How does a small helical protein hold on to a patch of beta sheet? This site on Caprin-2 from oysters (Ostreidae) mixes oily side chains with polar groups, and any polar group a binder covers must give up contact with water, a cost best repaid with a hydrogen bond.

Target sequence: MSSYSISWNSGTLVFPVVITNVGNGYNPSTGVFTAPTAGEYVFFVNVQSYNTESIYVDVVLNGVTKVRTMAQGGTDYYDAGPNLAVLTLQKGDRVWVKYHAGQGYYIDGPITTFSGFLL

Starting minibinder, 73 residues: DDDELDELDKEIKRLQIALRIIEYVINQFRRQAKRKKNPRSRNMLKQVIELHDKVQNKLDKVEKEYDRARKKQ

The predicted pose of the binder on its target:
Amino acid sequence: MSSYSISWNSGTLVFPVVITNVGNGYNPSTGVFTAPTAGEYVFFVNVQSYNTESIYVDVVLNGVTKVRTMAQGGTDYYDAGPNLAVLTLQKGDRVWVKYHAGQGYYIDGPITTFSGFLL
Amino acid sequence: DDDELDELDKEIKRLQIALRIIEYVINQFRRQAKRKKNPRSRNMLKQVIELHDKVQNKLDKVEKEYDRARKKQ
Repeated sequence: MSSYSISWNSGTLVFPVVITNVGNGYNPSTGVFTAPTAGEYVFFVNVQSYNTESIYVDVVLNGVTKVRTMAQGGTDYYDAGPNLAVLTLQKGDRVWVKYHAGQGYYIDGPITTFSGFLL
Repeated sequence: DDDELDELDKEIKRLQIALRIIEYVINQFRRQAKRKKNPRSRNMLKQVIELHDKVQNKLDKVEKEYDRARKKQ
């Protein structure tokens, strides 16, 4: 299902499409991934901007920003801002996507995604 | 020995899923690089392709380990 969100005031993005090879890590109610086991993880984030607006988002580990990406529409409107983080996690570490800046509008999916896998 | 083979099989399946996710990500970065003609997008694509190679190499090693363990049965 495709939809769009007007703005984002909670700080944590909850993604409609999450793909992972470590089951039960992502909580779709909070938008938080909790590492079920220690290891090297790869996280991929993509966000599609709404219209000509902008959104900056951070992938955070326990609240600390690790990578940032941005999407801003141009004359063609919608843009996508992919980025990737490789993170060493302990069991119970939490990873989520946090709003950082911009108007905060984004398209929910199918392009707006958060994915993670254990190496 | 059955427990070892089961654990190696689980690892193989986990790495196969990881490769499918990476291939999806490569596709996303290809679209971004083409549409934006942005050096950053091309650099990120290169990094994701290198990640694919790394995971593929790890899968190859685990598959060899599985074969060795199976032959010891």

Every gain, loss and unchanged result here, like every structure, is computed rather than measured. Each step edits the baseline, the best design so far. Target residues are labelled as such, and all others belong to the binder.

## Step 1: Positions 14 and 32

Q: On helix 1, Arg14 hydrogen-bonds to target Asn21 and the backbone of target Leu118 and Leu119, while Gln32 rests on target Pro82. What do Arg14Leu and Gln32Arg do?

A: Computed binding goes down sharply, and no reliable pose emerges. Leucine cannot make arginine's side-chain hydrogen bonds, a plausible cause, though either edit could be responsible.

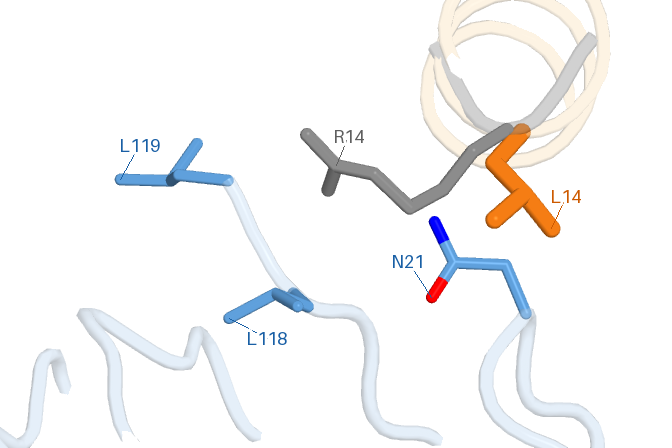
Arg14Leu overlaid on the earlier pose near target Asn21, Leu118 and Leu119, with the old side chain gray, the new one orange and target residues blue. Only one of the repeated predictions is pictured each time, with dashes for its possible hydrogen bonds; the text goes by what most predictions agree on, which may be fewer bonds.

## Step 2: Positions 14 and 29

Q: Phe29, on helix 1, lies against target Phe44, Pro82 and Asn83. What if Phe29Ser accompanies Arg14Ser, beside target Leu118?

A: The pair is predicted to destabilize the complex greatly, leaving the binder's placement uncertain. Serine is probably too small to replace the old contacts at one or both positions.

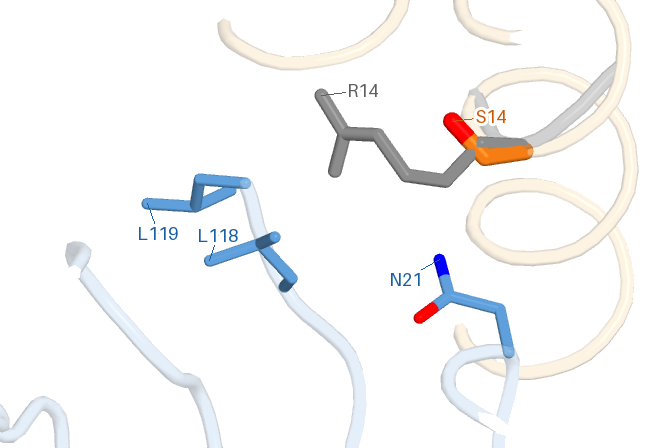
Arg14Ser overlaid on the earlier pose near target Asn21, Leu118 and Leu119.

## Step 3: Position 28

Q: Gln28, on helix 1, touches target Phe44. How does Gln28Ile fare?

A: It is predicted to improve binding and joins the baseline. Isoleucine keeps target Phe44 and adds target Pro82, so a branched hydrocarbon seems to suit these nonpolar rings better than an amide.

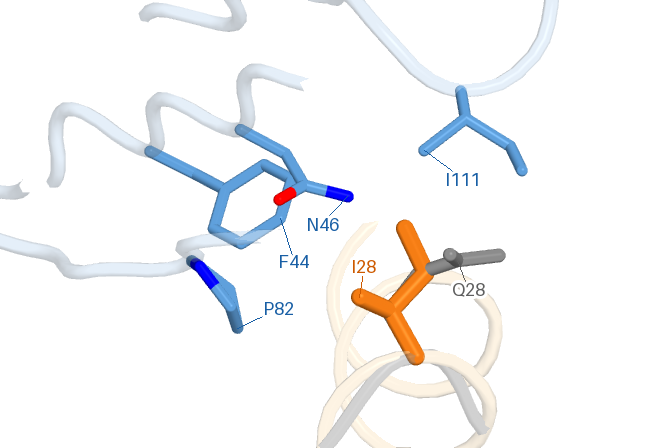
Gln28Ile with target Phe44, Asn46, Pro82 and Ile111.

## Step 4: Positions 21 and 51

Q: Ile21 on helix 1 contacts target Ile19, Thr20 and Phe117, and Leu51 on helix 2 contacts target Val42 and Leu119. What follows from Ile21His and Leu51Lys?

A: The calculation strongly disfavors them and gives no dependable pose. Both put polar groups against largely oily surfaces, where shedding water is probably costly.

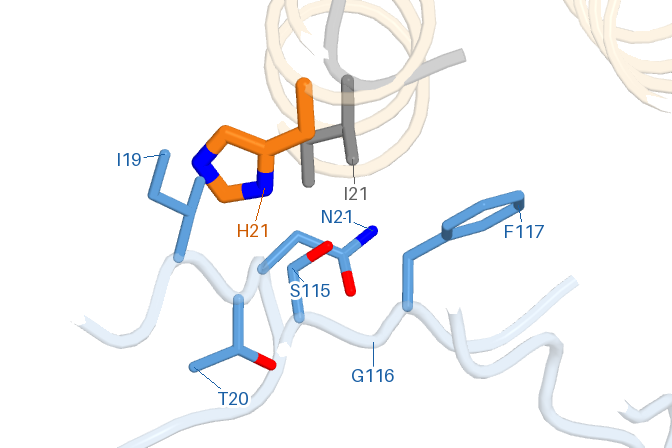
Ile21His with target Ile19, Thr20 and Phe117.

## Step 5: Positions 21 and 29

Q: Ile21 meets target Ile19 and Phe117, while Phe29 covers target Phe44. What about Ile21Leu with Phe29Trp?

A: Computed binding goes down. The binder shifts, with Leu21 now on target Phe44 and Leu84, and Trp29 on target Met70, Gly81 and Pro82, hydrogen-bonding to the proline's backbone. Arg14 and Ile17 lose target Asn21. Both edits stay hydrophobic, which suggests that shape matters too.

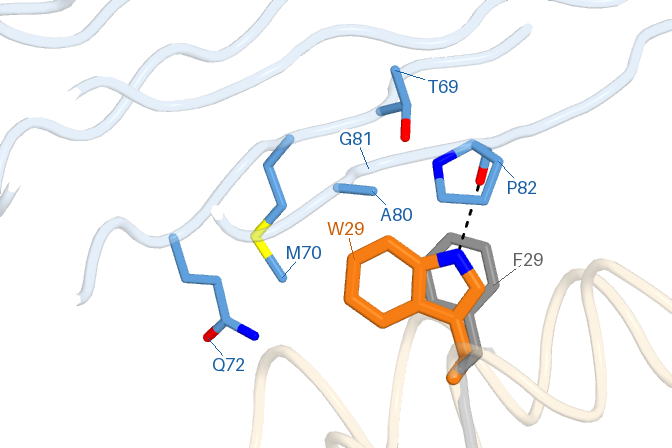
Phe29Trp near target Met70, Gly81 and Pro82, with the old binder overlaid on the new pose.

## Step 6: Position 51

Q: Leu51 sits against target Val42 and Leu119. What does Leu51Lys do alone?

A: It is predicted to impair binding severely, with no trustworthy pose. Burying a charge among hydrocarbons is the likely problem. This edit could account for step 4, leaving the effect of Ile21His unknown.

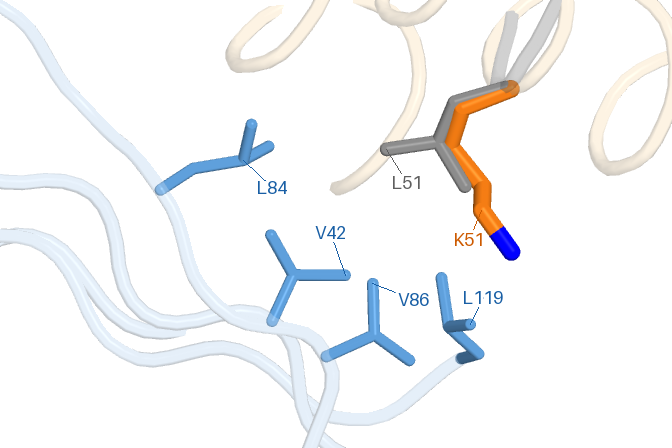
Leu51Lys overlaid on the earlier pose near target Val42, Leu84, Val86 and Leu119.

## Step 7: Positions 15 and 29

Q: Leu15, on helix 1, only grazes target Leu119, while Phe29 spans target Phe44, Pro82 and Asn83. How do Leu15Val and Phe29Tyr perform?

A: Computed binding drops steeply. Val15 makes no lasting contact, and Tyr29 hydrogen-bonds to the backbone of target Pro82 and Asn83. Both Tyr29 and Ile28 leave target Phe44, and Arg14 loses its bonds to target Leu118 and Leu119. The new bonds apparently cannot repay these losses.

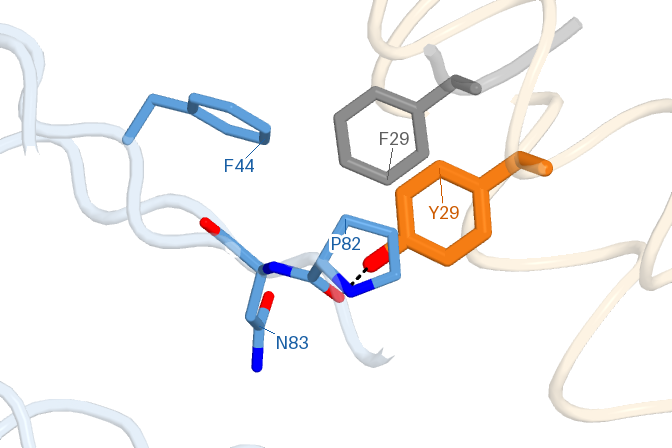
Phe29Tyr with target Phe44, Pro82 and Asn83.

## Step 8: Position 22

Q: Ile22, on helix 1, leans on target Phe117. What happens with Ile22Lys?

A: The edit is predicted to destabilize the complex greatly. Lysine still touches the same ring, so contacts alone do not explain this. Partial burial of its charge may be the cost.

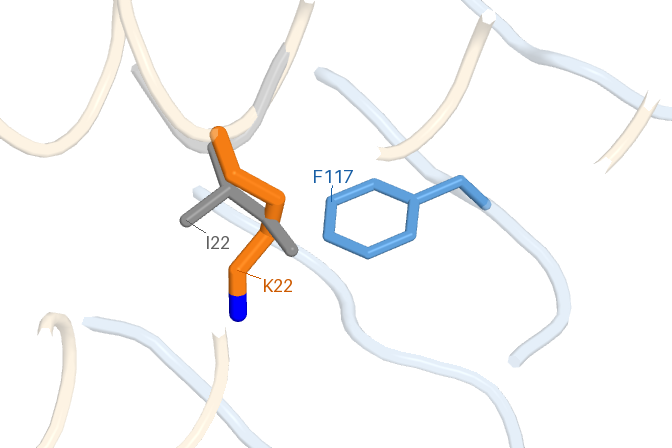
Ile22Lys with target Phe117.

## Step 9: Positions 44 and 51

Q: On helix 2, Met44 touches target Asn83, and Leu51 touches target Val42 and Leu119. What comes of Met44Leu and Leu51Ile?

A: Computed binding goes up, and both enter the baseline. Leu44 meets target Leu84, while Ile51 meets target Val42 and Phe117. Ile22 and Val48 gain target Phe44, although Ile28 trades it for target Asn46 and Arg14 loses its bond to target Leu119. A better hydrophobic fit is plausible, but neither edit can be credited alone.

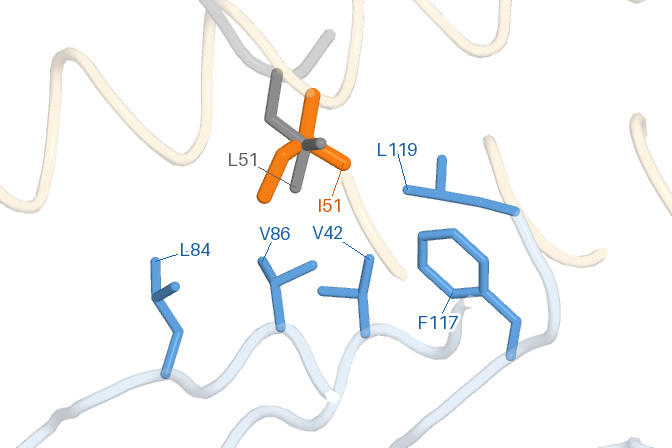
Leu51Ile with target Val42, Phe117 and Leu119.

## Step 10: Position 29

Q: Phe29 still covers target Phe44, Pro82 and Asn83. What is the effect of Phe29His?

A: It is strongly disfavored by the calculation. His29 retains only target Pro82, Ile17 loses target Asn21, and Ile51 loses target Phe117. In this baseline, a smaller, more polar ring seems to loosen the wider interface.

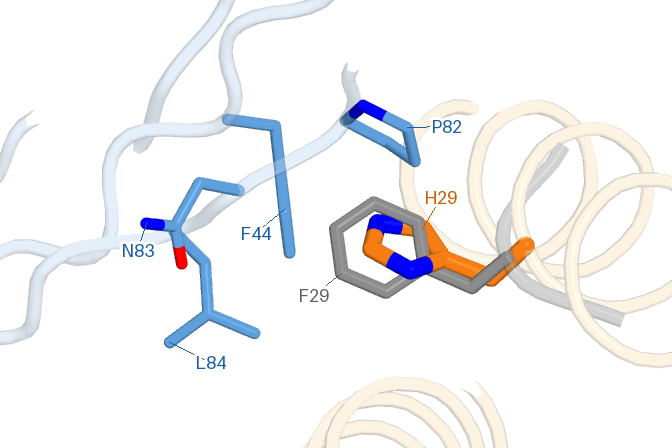
Phe29His with target Phe44, Pro82, Asn83 and Leu84.

## Step 11: Position 14

Q: Arg14 hydrogen-bonds to the backbone of target Leu118. How does Arg14Tyr compare?

A: It is predicted to impair binding. Tyrosine bonds to the same backbone and, along with Ile17, reaches target Val22. However, Ile17 leaves target Asn21, and Ile51 and Val55 leave target Phe117, which may outweigh the gains.

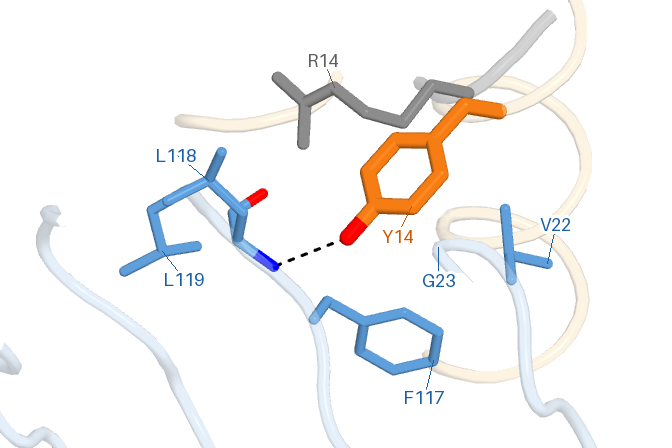
Arg14Tyr with target Val22, Phe117 and Leu118.

## Step 12: Positions 18 and 24

Q: On helix 1, Ala18 sits on target Phe117, while Tyr24 touches target Thr113 and hydrogen-bonds to the backbone of target Pro110. What do Ala18Thr and Tyr24Asn bring?

A: Computed binding falls. Thr18 keeps its contact and bonds to target Asn21, but Asn24 appears too short to reach the target. Ile17, Ile22 and Val55 also lose contacts, and the blame cannot be divided between the edits.

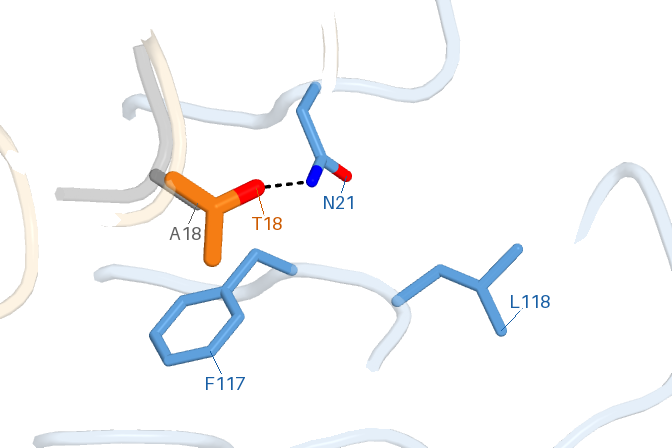
Ala18Thr with target Asn21, Phe117 and Leu118.

## Step 13: Position 40

Q: Arg40, on helix 2, just brushes target Arg68, Thr69, Pro82 and Asn83. What does Arg40Asn do?

A: The calculation disfavors it. Asn40 has no persistent partner on the target, but losing such faint contacts explains little. Asparagine's weaker preference for helices may contribute.

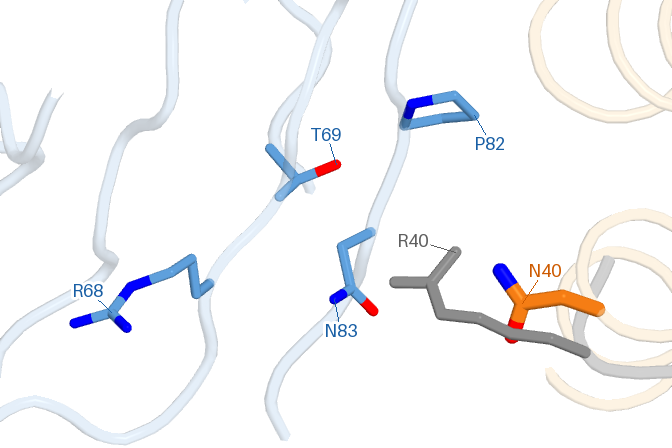
Arg40Asn with target Arg68, Thr69, Pro82 and Asn83.

## Step 14: Positions 17 and 25

Q: On helix 1, Ile17 contacts target Asn21, and Val25 contacts target Phe44. How do Ile17Asn and Val25Asn fare?

A: They are predicted to stabilize the complex and are carried forward. Asn17 only skims target Asn21. Asn25 keeps target Phe44 and hydrogen-bonds to target Ser115, while Val48 gains target Leu84. Giving that serine a partner amid oily residues may be the benefit, though the edits are not tested separately.

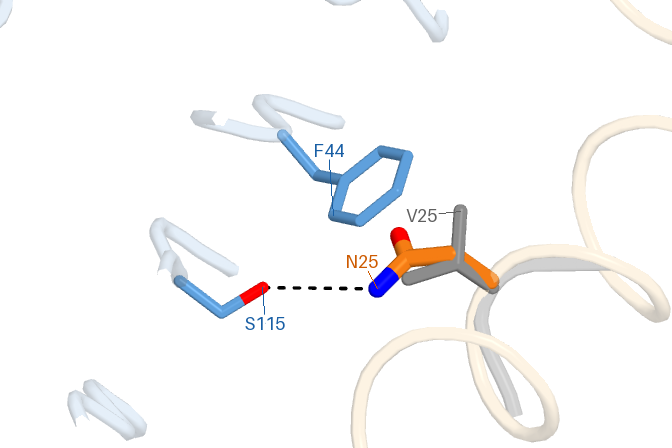
Val25Asn with target Phe44 and Ser115.

## Step 15: Positions 29 and 68

Q: Phe29 now touches target Phe44, Pro82, Asn83 and Leu84, whereas the binder's Arg68 has no regular target contact. What about Phe29His with Arg68Ala?

A: Computed binding is about unchanged, and the baseline stays. His29 again touches only target Pro82, and Ala68 makes no lasting contact. These contacts do not explain the contrast with step 10. The newer baseline or Arg68Ala may compensate.

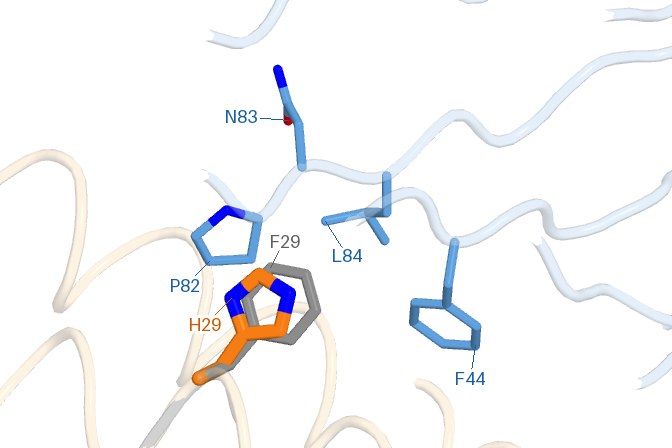
Phe29His with target Phe44, Pro82, Asn83 and Leu84.

## Step 16: Positions 25 and 29

Q: Asn25 bonds to target Ser115 and shares target Phe44 with Phe29. What results from Asn25Lys and Phe29Met?

A: Together they are predicted to impair binding severely. Both new residues touch only target Phe44, which Ile21 and Ile22 lose, and Tyr24 loses its bond to target Pro110. New contacts from Arg40 and Leu44 do not make up for it. A buried charge, the missing serine bond or the missing ring could each contribute.

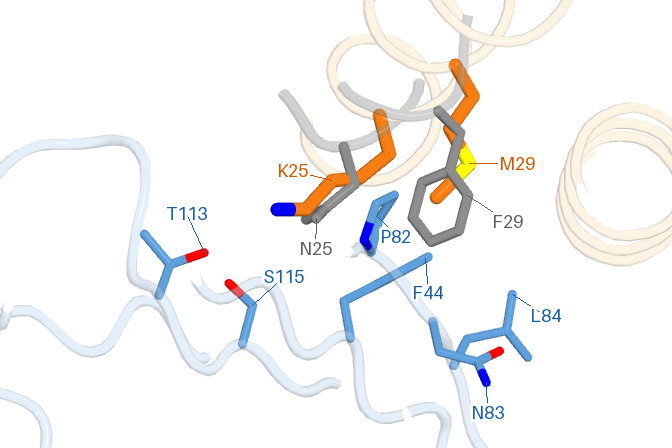
Phe29Met and Asn25Lys with target Phe44, Pro82, Leu84 and Ser115.

## Step 17: Positions 25 and 54

Q: Asn25 meets target Phe44 and Ser115, while Lys54 on helix 2 lightly touches target Glu40 and Leu119. What do Asn25Ile and Lys54Asp do?

A: Computed binding goes far down. Ile25 keeps target Phe44 without the serine bond, and Asp54 has no stable contact. Ile21 and Ile22 lose target Phe44, and Val48 loses target Leu84. Isoleucine may crowd its neighbors, and aspartate may repel target Glu40.

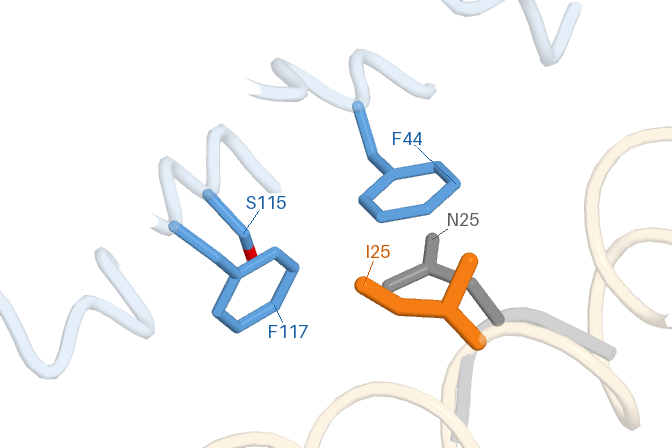
Asn25Ile with target Phe44, Ser115 and Phe117.

## What this target wants

The best design comes from step 14 and carries Ile17Asn, Val25Asn, Gln28Ile, Met44Leu and Leu51Ile. Its predicted binding is far better than the starting design's, with a confidently modelled interface.

Final sequence: DDDELDELDKEIKRLQNALRIIEYNINIFRRQAKRKKNPRSRNLLKQVIEIHDKVQNKLDKVEKEYDRARKKQ

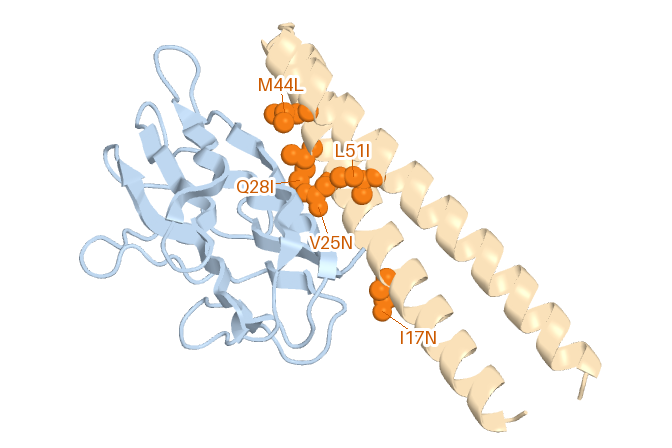
The final complex, with the target pale blue, the binder pale orange and side chains that differ from the start as orange spheres.

The predictions favor a closely fitted hydrophobic center. Ala18, Ile21, Ile22 and Val55 cover target Phe117, while Ile21, Ile22, Phe29 and Val48 surround target Phe44. Isoleucine is favored over glutamine at 28, beside target Pro82, and Leu44 and Ile51 are favored as a pair, against target Leu84 and Val42. No variant replacing Phe29 improves computed binding, although histidine is tolerated in one setting.

They also favor polar side chains that reach a partner. Asn25 bonds to target Ser115, and Arg14, Tyr24 and Gln32 bond to the backbone of target Leu118, Pro110 and Ala80, respectively. Arg35 and Lys36, never edited, form salt bridges with target Asp79. Arginine is preferred to asparagine at 40 despite its faint contacts.

The clearest thing to avoid in these predictions is lysine at 22 or 51, facing oily surface. Variants that gain a hydrogen bond while giving up packing on target Phe44 or Phe117 are also disfavored, so a new polar contact looks most promising when the hydrophobic fit around it survives.